Designing an antibody Fv against a helix-turn-helix domain protein

The target is a helix-turn-helix domain protein from Methanomassiliicoccales. Its binding site spans helices, a loop and strands, mixing charged side chains with exposed tyrosines.

Target sequence: MEIEEVAKALSSDTRLKILRLLAEGEASAVHVYKVYNERFSDRRERATIYRELEVLFKCNFLVKTYKEESKEIVYRLAARSINLDLIQMTACAGP

Starting antibody: VH: EVKLLESGPGLVAPSESLSITCTISGFSLADHPISWIRQPPGKGLEWLGVIWDDGETYFNSLFKSRLSITRDNSKSQVFLEMDSLQTDDTAMYYCAKTNDFNSPEYWGQGTSVTVSS VL: EIVMTQSPKFMSTSIGDRVNITCKATQNVFDRLTWYQQKPGQSPQALIFLIERRDTGVPARFTGSGSGTDFTLTINNVKSEDLADYFCLQSFSEEATFGSGTKLEIK

Here is the predicted structure of the unmutated complex.
């Protein structure tokens, strides 16, 4: 994972708030939307929440799972931490 | 079994208002969004709007000034209202149970509305 | 508003053929792309959700593919019951948008 991608993903206040919410457990985009707008004063549209979740997924901060029975997508944190290697200029999931 | 049934006036004079009722069974309006879609004769599908499980509504921007979507959860009913109908509003009108990514999943059979003087 | 450009508008094909129907979006819709089938005289029915996931009961000869802005519905081994109109839908934005539709005729 490239350091630039990590820095870009973490430079968004909205994405940081989404990561805080997912630290509490896995959730669908609709659930994240509802809890985000209940908990934070900077209300976001459904499309915005979904877009930011997909950015975090593409950057490997999240894992996405399709639940066949309920026909929904849920997101969860891929790792608890990220290690930055300043010599190699890389980022990887921590322990 | 999921079912949706649209009930409307059939015939409407130009400049009058349209009111259509969608009666649902087999699921709860508190858990699922409902979308409205129409189809003019021989033409494609036009998305009109959605009412989410929390009561929020979104509309097609071309029709937004003329549309209202409301619901009564205790009666399992969703209502579409459209003002100032013209002949090009003639269409089959559908309601649909919609999933959490805003895609209509189960459709009613539709109700035909003709706008004619 | 996100515009969905669907092609072809009409297609005439033979039983056993392979058919491709495309949708192009004016901006990235991620995986919020659904395909519908509407047989003559019937309400639309969902075929494929989330680009590639077949709804319950949909034959395996229907497949969906694509990403971002470009999407394809493929019908392999076309059968007479596949005579229908086909529509794509983007539902990424709050205002969902249908493609203009493709009429599939069987020779």
């Amino acid at each position: 994972m490239e350091i630039e991608e990590v820095a870009k993903a973490l430079s968004s206040d909205t994405r940081l708030k989404i990561l805080r919410l997912l630290a509490e457990g896995e959730a669908s985009a609709v659930h994240v939307y509802k809890v985000y707008n209940e908990r934070f004063s900077d209300r976001r549209e459904r499309a915005t929440i979904y877009r930011e979740l997909e950015v975090l997924f593409k950057c490997n901060f999240l894992v996405k799972t399709y639940k066949e029975e309920s026909k929904e997508i849920v997101y969860r944190l891929a790792a608890r931490s990220i290690n930055l290697d300043l010599i190699q200029m890389t980022a990887c999931a921590g322990p | 079994e999921v079912k949706l049934l649209e009930s409307g006036p059939g015939l409407v004079a130009p400049s009058e208002s349209l009111s259509i009722t969608c009666t649902i069974s087999g699921f709860s309006l508190a858990d699922h969004p409902i979308s409205w879609i129409r189809q003019p004769p021989g033409k494609g599908l036009e998305w009109l709007g959605v009412i989410w499980d929390d009561g929020e509504t979104y509309f097609n921007s071309l029709f937004k000034s003329r549309l209202s979507i409301t619901r009564d959860n205790s009666k399992s009913q969703v209502f579409l209202e459209m003002d100032s109908l013209q002949t090009d509003d003639t269409a089959m009108y559908y309601c649909a149970k919609t999933n959490d990514f805003n895609s209509p999943e189960y459709w009613g059979q539709g109700t035909s509305v003709t706008v004619s003087s | 508003e996100i515009v969905m450009t669907q092609s072809p508008k009409f297609m005439s094909t033979s039983i056993g053929d392979r058919v491709n129907i495309t949708c192009k979006a004016t901006q990235n819709v991620f995986d919020r792309l659904t395909w519908y089938q509407q047989k003559p005289g019937q309400s639309p029915q969902a075929l494929i959700f989330l680009i590639e996931r077949r709804d319950t009961g949909v034959p395996a000869r229907f497949t969906g593919s694509g990403s971002g802005t470009d999407f394809t519905l493929t019908i392999n081994n076309v059968k007479s019951e596949d005579l229908a109109d086909y529509f794509c839908l983007q539902s990424f934005s709050e205002e969902a948008t249908f493609g203009s539709g493709t009429k599939l005729e069987i020779k």

Residues are numbered sequentially along each chain, not by an antibody convention. Every structure and effect described here comes from computer prediction, not measurement.

1. Q: True or false: heavy-chain Asp54→Asn with light-chain Phe30→Tyr would boost affinity. A: False; predicted affinity stays about level. Asn54 gives up the salt bridge to target Arg46, while Tyr30 lies against target Tyr50, Arg51 and Glu54 just as phenylalanine does. That bridge seems dispensable here, and the starting design stays.

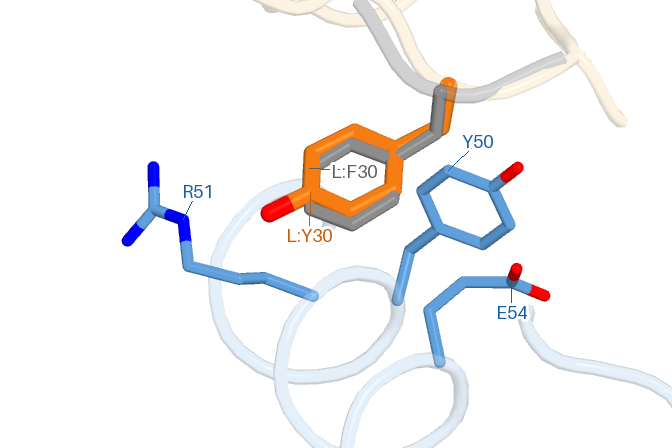
Light-chain Phe30→Tyr beside target Tyr50, Arg51 and Glu54, with the old side chain gray, the new one orange and target residues blue. These views use one predicted model apiece and draw its polar contacts as dashes; the description keeps to bonds found in a majority of the models.

2. Q: Would you expect light-chain Glu94→Arg to destabilise the complex? A: Yes, the complex is likely destabilised. Arginine turns a like-charge encounter with target Glu45 into a salt bridge, but loses glutamate's hydrogen bonds to the backbone of target Arg46 and Ala47. Polar contact with that stretch appears to matter more than pairing with Glu45. The edit is dropped.

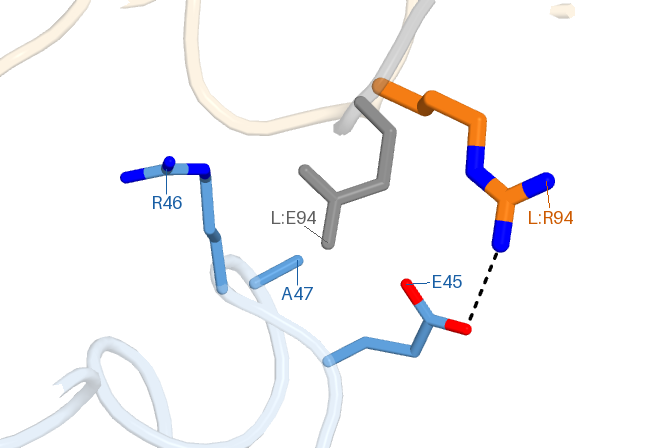
Light-chain Glu94→Arg near target Glu45, Arg46 and Ala47.

3. Q: What is the expected binding outcome of heavy-chain Trp52→Asp and Glu56→Arg with light-chain Arg53→Leu and Glu94→Thr? A: Probably greatly diminished binding. The antibody can no longer be placed reliably, so the new contacts are unknown. Three of the replaced residues touch target Arg46 in the starting design, and Arg56 substitutes a like charge for its salt-bridge partner. Stripping those partners may be the cause, though no edit is isolated. None is kept.

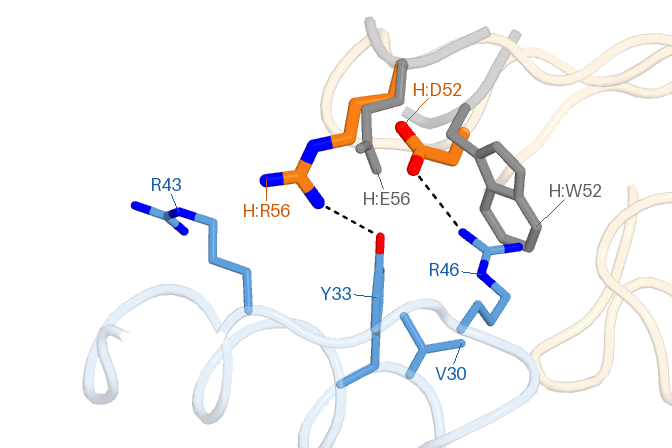
Heavy-chain Glu56→Arg and Trp52→Asp with target Val30, Tyr33, Arg43 and Arg46.

4. Q: How would you rate heavy-chain Phe101→Trp with light-chain Arg32→Tyr, Phe92→Met and Glu94→Asn for affinity: positive, negative or null? A: Positive, most likely. In CDR-H3, Phe101 only grazes target Lys71, whereas the larger Trp101 reaches target Tyr66 and Ile73. Tyr32 trades contact with target Tyr50 for hydrogen bonds to target Glu54 and Tyr75. Met92 still covers target Tyr50 and Arg51, and neutral Asn94 hydrogen-bonds to target Glu45 and the Ala47 backbone without charge repulsion. Any of these could contribute, and together they become the best design so far.

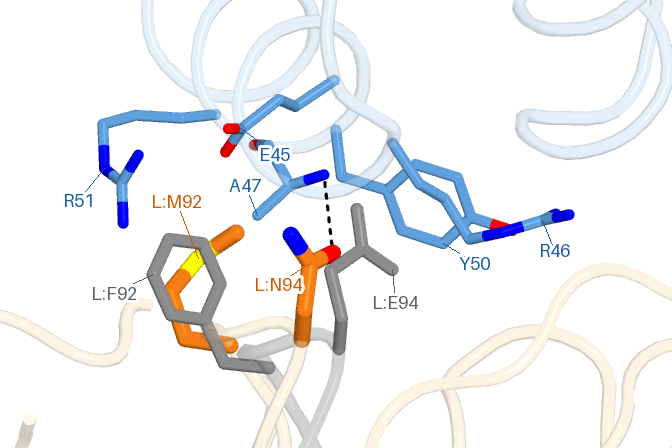
Light-chain Glu94→Asn and Phe92→Met beside target Glu45, Arg46, Ala47, Tyr50 and Arg51.

5. Q: Does heavy-chain Tyr58→Asp with light-chain Phe30→Leu compromise binding? A: Yes, predicted binding is compromised. Asp58 loses tyrosine's light touch on target Tyr33 and Arg46, and nearby heavy-chain Asp54 and Glu56 lose their salt bridges to Arg46. Leu30 no longer reaches target Lys58. Either ring may have been supporting the interface, and both are retained.

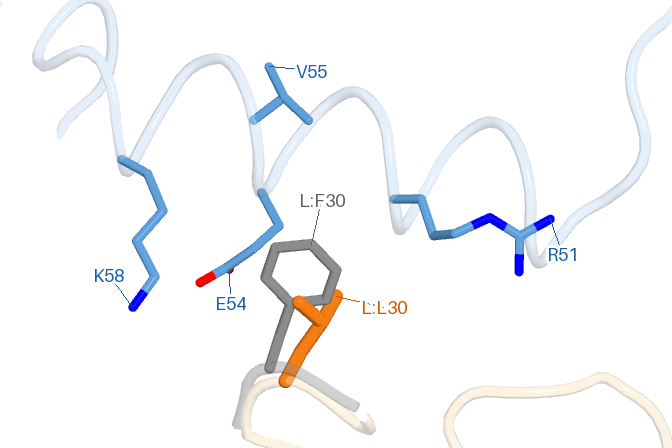
Light-chain Phe30→Leu with target Arg51, Glu54, Val55 and Lys58.

6. Q: Does the variant with light-chain Phe49→Leu and Leu50→Glu gain or lose affinity? A: It loses a great deal of predicted affinity. Both positions let go of target Tyr66, as does heavy-chain Trp101, and heavy-chain Glu105 loses its salt bridge to target Lys71. A smaller framework residue and a charge in CDR-L2 probably cover the greasy Tyr66–Ile73 patch poorly. The pair is discarded.

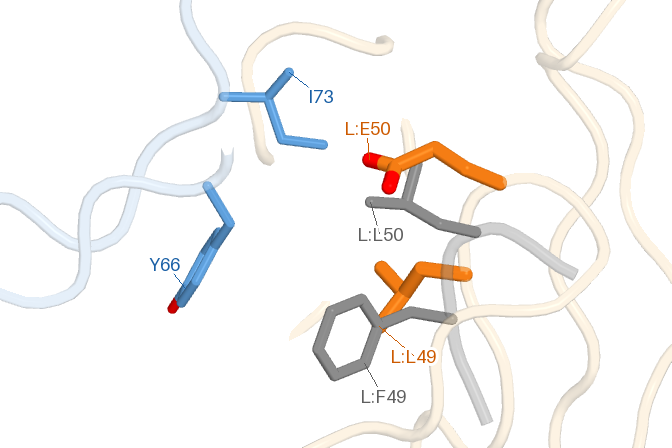
Light-chain Leu50→Glu and Phe49→Leu next to target Tyr66 and Ile73.

7. Q: True or false: heavy-chain Trp101→Tyr with light-chain Asn94→Phe would boost affinity. A: False; predicted affinity falls sharply. Tyr101 loses target Tyr66 and Ile73 and merely brushes Lys71. Phe94 leans on target Arg46, Ala47 and Tyr50, but its ring cannot replace asparagine's hydrogen bonds. Either change could be responsible, and neither is kept.

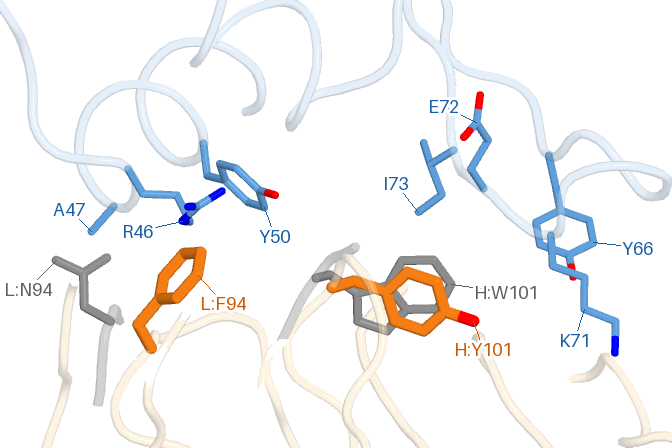
Light-chain Asn94→Phe and heavy-chain Trp101→Tyr with target Arg46, Ala47, Tyr50, Tyr66, Lys71 and Ile73.

8. Q: Would you expect light-chain Phe49→Trp, Leu50→Met, Arg53→Asp and Asp55→Glu to destabilise the complex? A: Yes, the complex is likely much less stable. Trp49 stays on target Tyr66, but Met50 leaves it and Asp53 scarcely reaches it. Glu55 gains a salt bridge to target Lys71 but sits near the like charge of target Glu68, while heavy-chain Glu105 loses its own bridge. Thinner coverage of Tyr66 is again a plausible cause. The set is dropped.

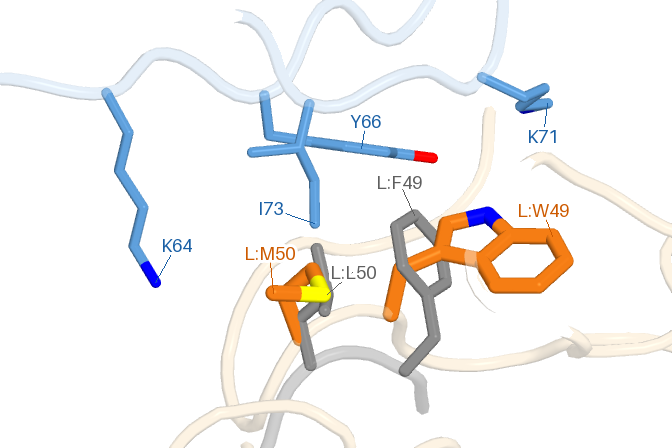
Light-chain Leu50→Met and Phe49→Trp among target Lys64, Tyr66, Lys71 and Ile73.

9. Q: What is the expected binding outcome of light-chain Phe30→Leu alone? A: Probably greatly diminished binding. Phenylalanine spans target Arg51, Glu54 and Lys58, while leucine touches only Glu54, and light-chain Tyr32 loses its hydrogen bonds. A broad ring seems needed along this helix, consistent with tyrosine being tolerated in design 1. The contacts do not settle why design 5, which includes this edit, suffers less. Phe30 stays.

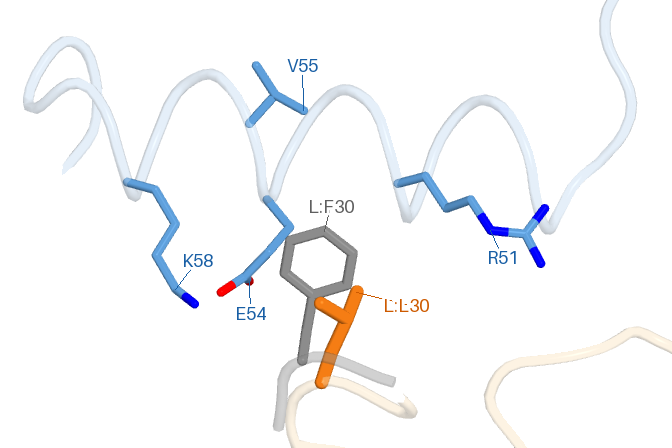
Light-chain Phe30→Leu alongside target Arg51, Glu54, Val55 and Lys58.

10. Q: Is light-chain Asn94→Tyr positive, negative or null for affinity? A: Strongly negative, most likely. Like phenylalanine in design 7, tyrosine rests against target Arg46, Ala47 and Tyr50 but forfeits the hydrogen bonds to Glu45 and the Ala47 backbone. This CDR-L3 position appears to suit a compact polar group better than a bulky ring, so Asn94 remains.

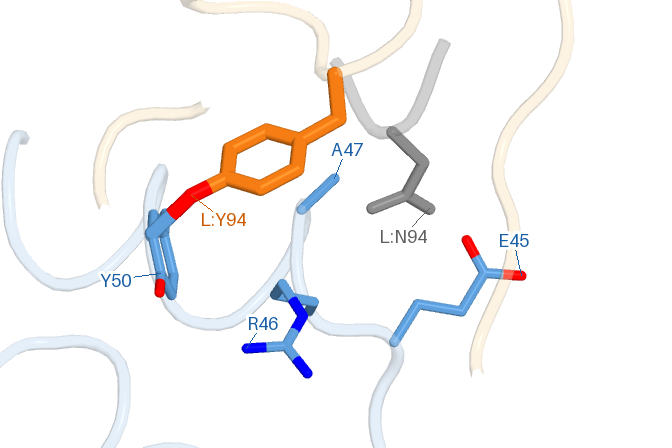
Light-chain Asn94→Tyr near target Glu45, Arg46, Ala47 and Tyr50.

11. Q: Does heavy-chain Trp52→Met compromise binding? A: Yes, predicted binding is badly compromised. Tryptophan lies against target Arg46, but methionine finds no lasting contact, and heavy-chain Asp54 and Glu56 lose their bridges to that arginine. The flat, electron-rich ring probably holds the positive side chain in place in a way flexible methionine cannot. Trp52 is retained.

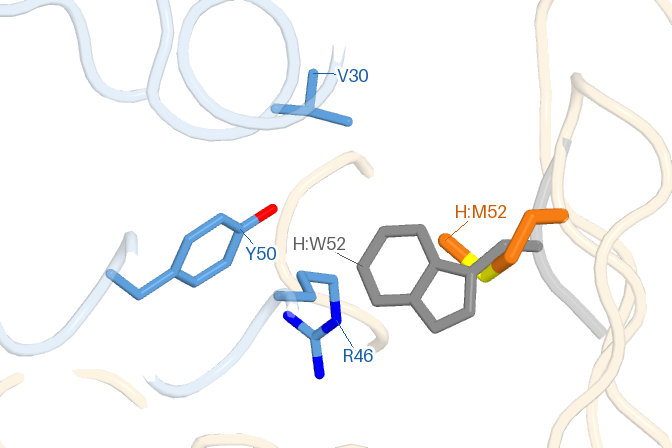
Heavy-chain Trp52→Met with target Val30, Arg46 and Tyr50.

12. Q: Does the heavy-chain Asn99→Leu variant gain or lose affinity? A: It gains predicted affinity. Asparagine has no stable target contact, whereas leucine nestles against target Lys71, and light-chain Phe49 shifts from target Tyr66 to that lysine. Lysine's long hydrocarbon stem offers a surface for nonpolar packing, which may outweigh the lost hydrogen bond from heavy-chain Tyr106. This is now the best design so far.

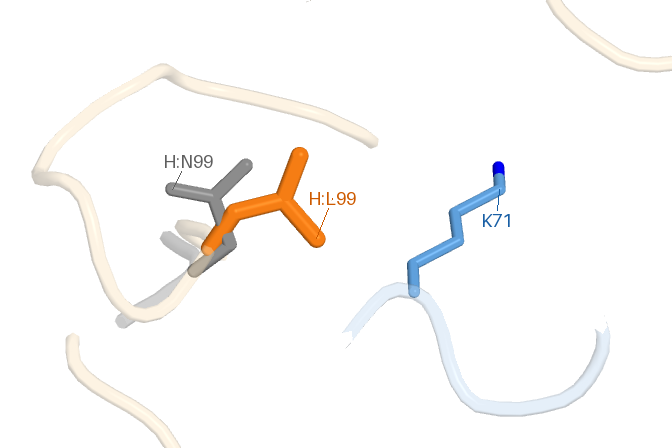
Heavy-chain Asn99→Leu beside target Lys71.

13. Q: True or false: heavy-chain Trp101→Phe with light-chain Arg53→Tyr, Met92→Phe and Asn94→Asp would boost affinity. A: False; predicted affinity stays about level. Phe101 gives up target Tyr66 and Ile73, while Tyr53 maintains contact with Tyr66. Phe92 adds target Ala47, and Asp94 exchanges its hydrogen bonds for a salt bridge to target Arg46. Gains and losses may cancel, and the best design so far stands.

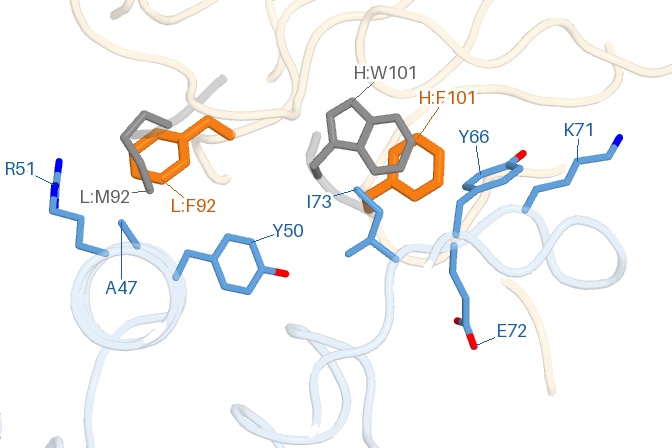
Light-chain Met92→Phe and heavy-chain Trp101→Phe with target Ala47, Tyr50, Arg51, Tyr66, Lys71 and Ile73.

14. Q: Would you expect heavy-chain Tyr58→Glu with light-chain Tyr32→Leu, Leu50→Ala and Asn94→Leu to destabilise the complex? A: Yes, the complex is likely destabilised severely. Glu58 loses target Arg46, and Ala50 no longer reaches target Ile73. Leu32 touches target Tyr50 but cannot hydrogen-bond to Glu54 or Tyr75, and Leu94 only skims target Glu45. The losses are too widespread to blame one edit, and all are discarded.

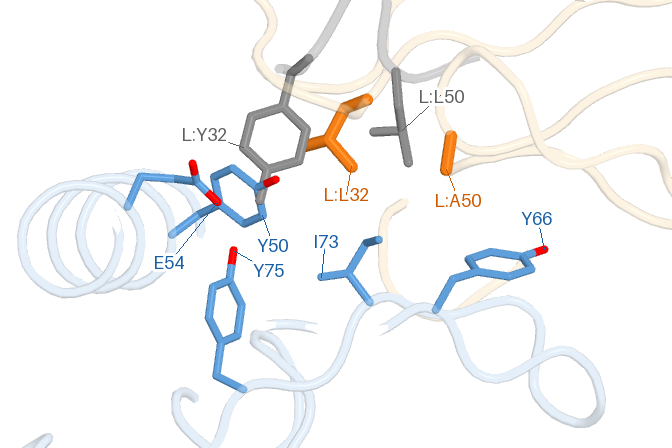
Light-chain Tyr32→Leu and Leu50→Ala near target Tyr50, Glu54, Tyr66, Ile73 and Tyr75.

15. Q: What is the expected binding outcome of heavy-chain Leu99→Asn and Asp100→Asn with light-chain Met92→Phe and Asn94→Asp? A: Probably greatly diminished binding. Asn99 largely releases target Lys71, undoing design 12. Asn100 removes a like charge near target Glu72 but loses target Val30 and a backbone hydrogen bond with target Tyr50. Phe92 keeps methionine's contacts, while Asp94 loses its hydrogen bonds and forms no salt bridge this time. The reversal at 99 probably contributes, and nothing is carried forward.

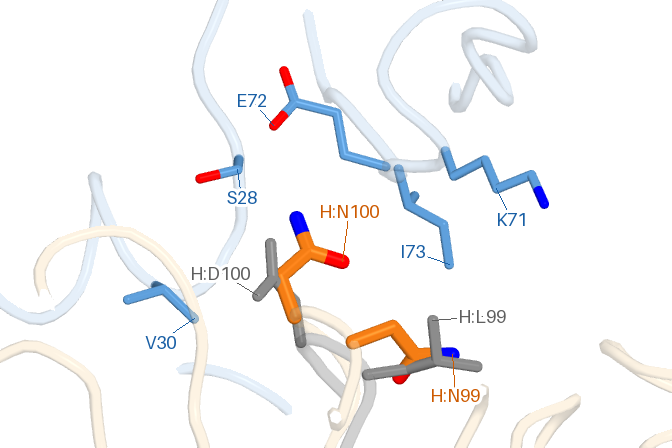
Heavy-chain Asp100→Asn and Leu99→Asn with target Val30, Lys71, Glu72 and Ile73.

16. Q: Is light-chain Glu52→Lys positive, negative or null for affinity? A: Null, most likely. Neither side chain makes lasting contact with the target, which probably explains why even a charge reversal passes unnoticed. Glu52 stays.

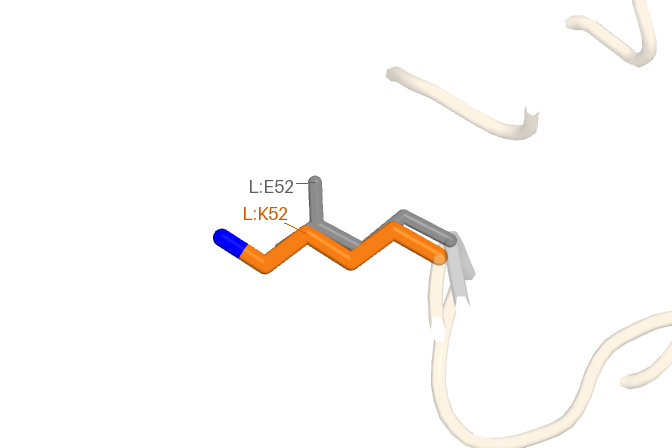
Light-chain Glu52→Lys, with no target residue close enough to draw.

17. Q: Does light-chain Met92→Tyr compromise binding? A: Yes, predicted binding suffers heavily. Tyrosine keeps target Arg51 but loses Tyr50, and light-chain Phe30 slips off Arg51. Phenylalanine at 92 reaches both target residues in other designs, so the added hydroxyl may be the difficulty rather than the ring. Met92 is retained.

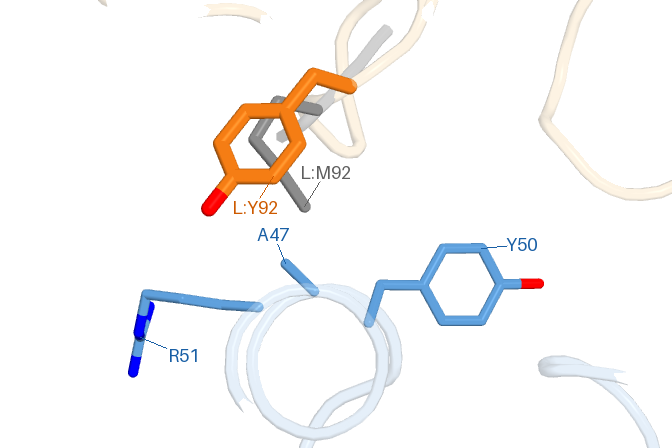
Light-chain Met92→Tyr beside target Ala47, Tyr50 and Arg51.

18. Q: Does the variant with heavy-chain Pro33→Gly and light-chain Ile51→Ala gain or lose affinity? A: It gains predicted affinity. Neither position holds a target contact before or after, so direct contacts do not explain this. Elsewhere, heavy-chain Trp101 and light-chain Tyr32 settle against target Tyr50, and heavy-chain Asp100 gains a backbone hydrogen bond with target Arg46, although heavy-chain Asp54 loses its bridge. Smaller residues may let the loops reseat. Both edits are kept.

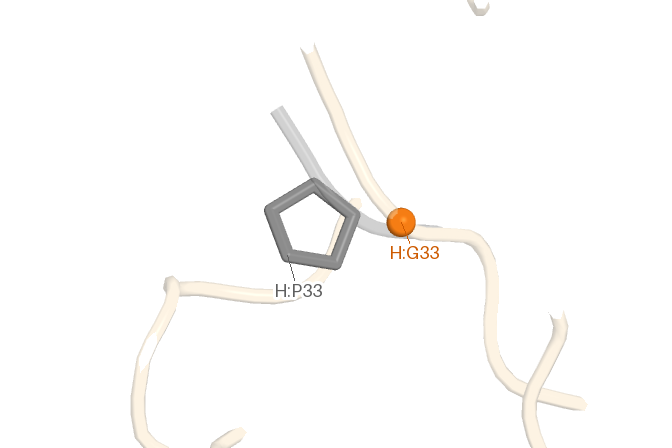
Heavy-chain Pro33→Gly, with no target residue close enough to draw.

Design 18 is the best overall, with a confidently modelled interface and far better predicted binding than the start. It carries heavy-chain Pro33→Gly, Asn99→Leu and Phe101→Trp, and light-chain Arg32→Tyr, Ile51→Ala, Phe92→Met and Glu94→Asn.

Final antibody: VH: EVKLLESGPGLVAPSESLSITCTISGFSLADHGISWIRQPPGKGLEWLGVIWDDGETYFNSLFKSRLSITRDNSKSQVFLEMDSLQTDDTAMYYCAKTLDWNSPEYWGQGTSVTVSS VL: EIVMTQSPKFMSTSIGDRVNITCKATQNVFDYLTWYQQKPGQSPQALIFLAERRDTGVPARFTGSGSGTDFTLTINNVKSEDLADYFCLQSMSNEATFGSGTKLEIK

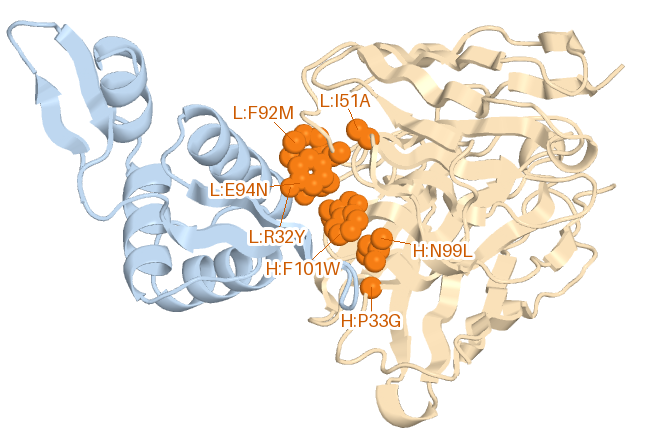
The whole final complex, with the target pale blue, the antibody pale orange and side chains that differ from the start as orange spheres.

On the target's strands, the predictions favor nonpolar cover for Tyr66, Ile73 and the stem of Lys71, supplied by heavy-chain Leu99 and Trp101 and light-chain Leu50. Heavy-chain Glu105 and light-chain Asp55 meet that lysine's charged tip. On the helices, they favor heavy-chain Trp52 against target Arg46, with heavy-chain Asp53 and Glu56 pairing with target Lys34 and Arg43. In the light chain, they favor an aromatic ring at 30, a hydrogen-bonding tyrosine at 32, methionine or possibly phenylalanine at 92, and a compact polar residue at 94.

The predictions disfavor replacing the rings at heavy-chain 52 and light-chain 30 with methionine and leucine respectively, and placing tyrosine at light-chain 92 or arginine or an aromatic ring at light-chain 94. Less certainly, because the edits come in groups, they also disfavor uncovering target Tyr66. An added salt bridge is no guarantee of better predicted binding when it costs packing or backbone hydrogen bonds.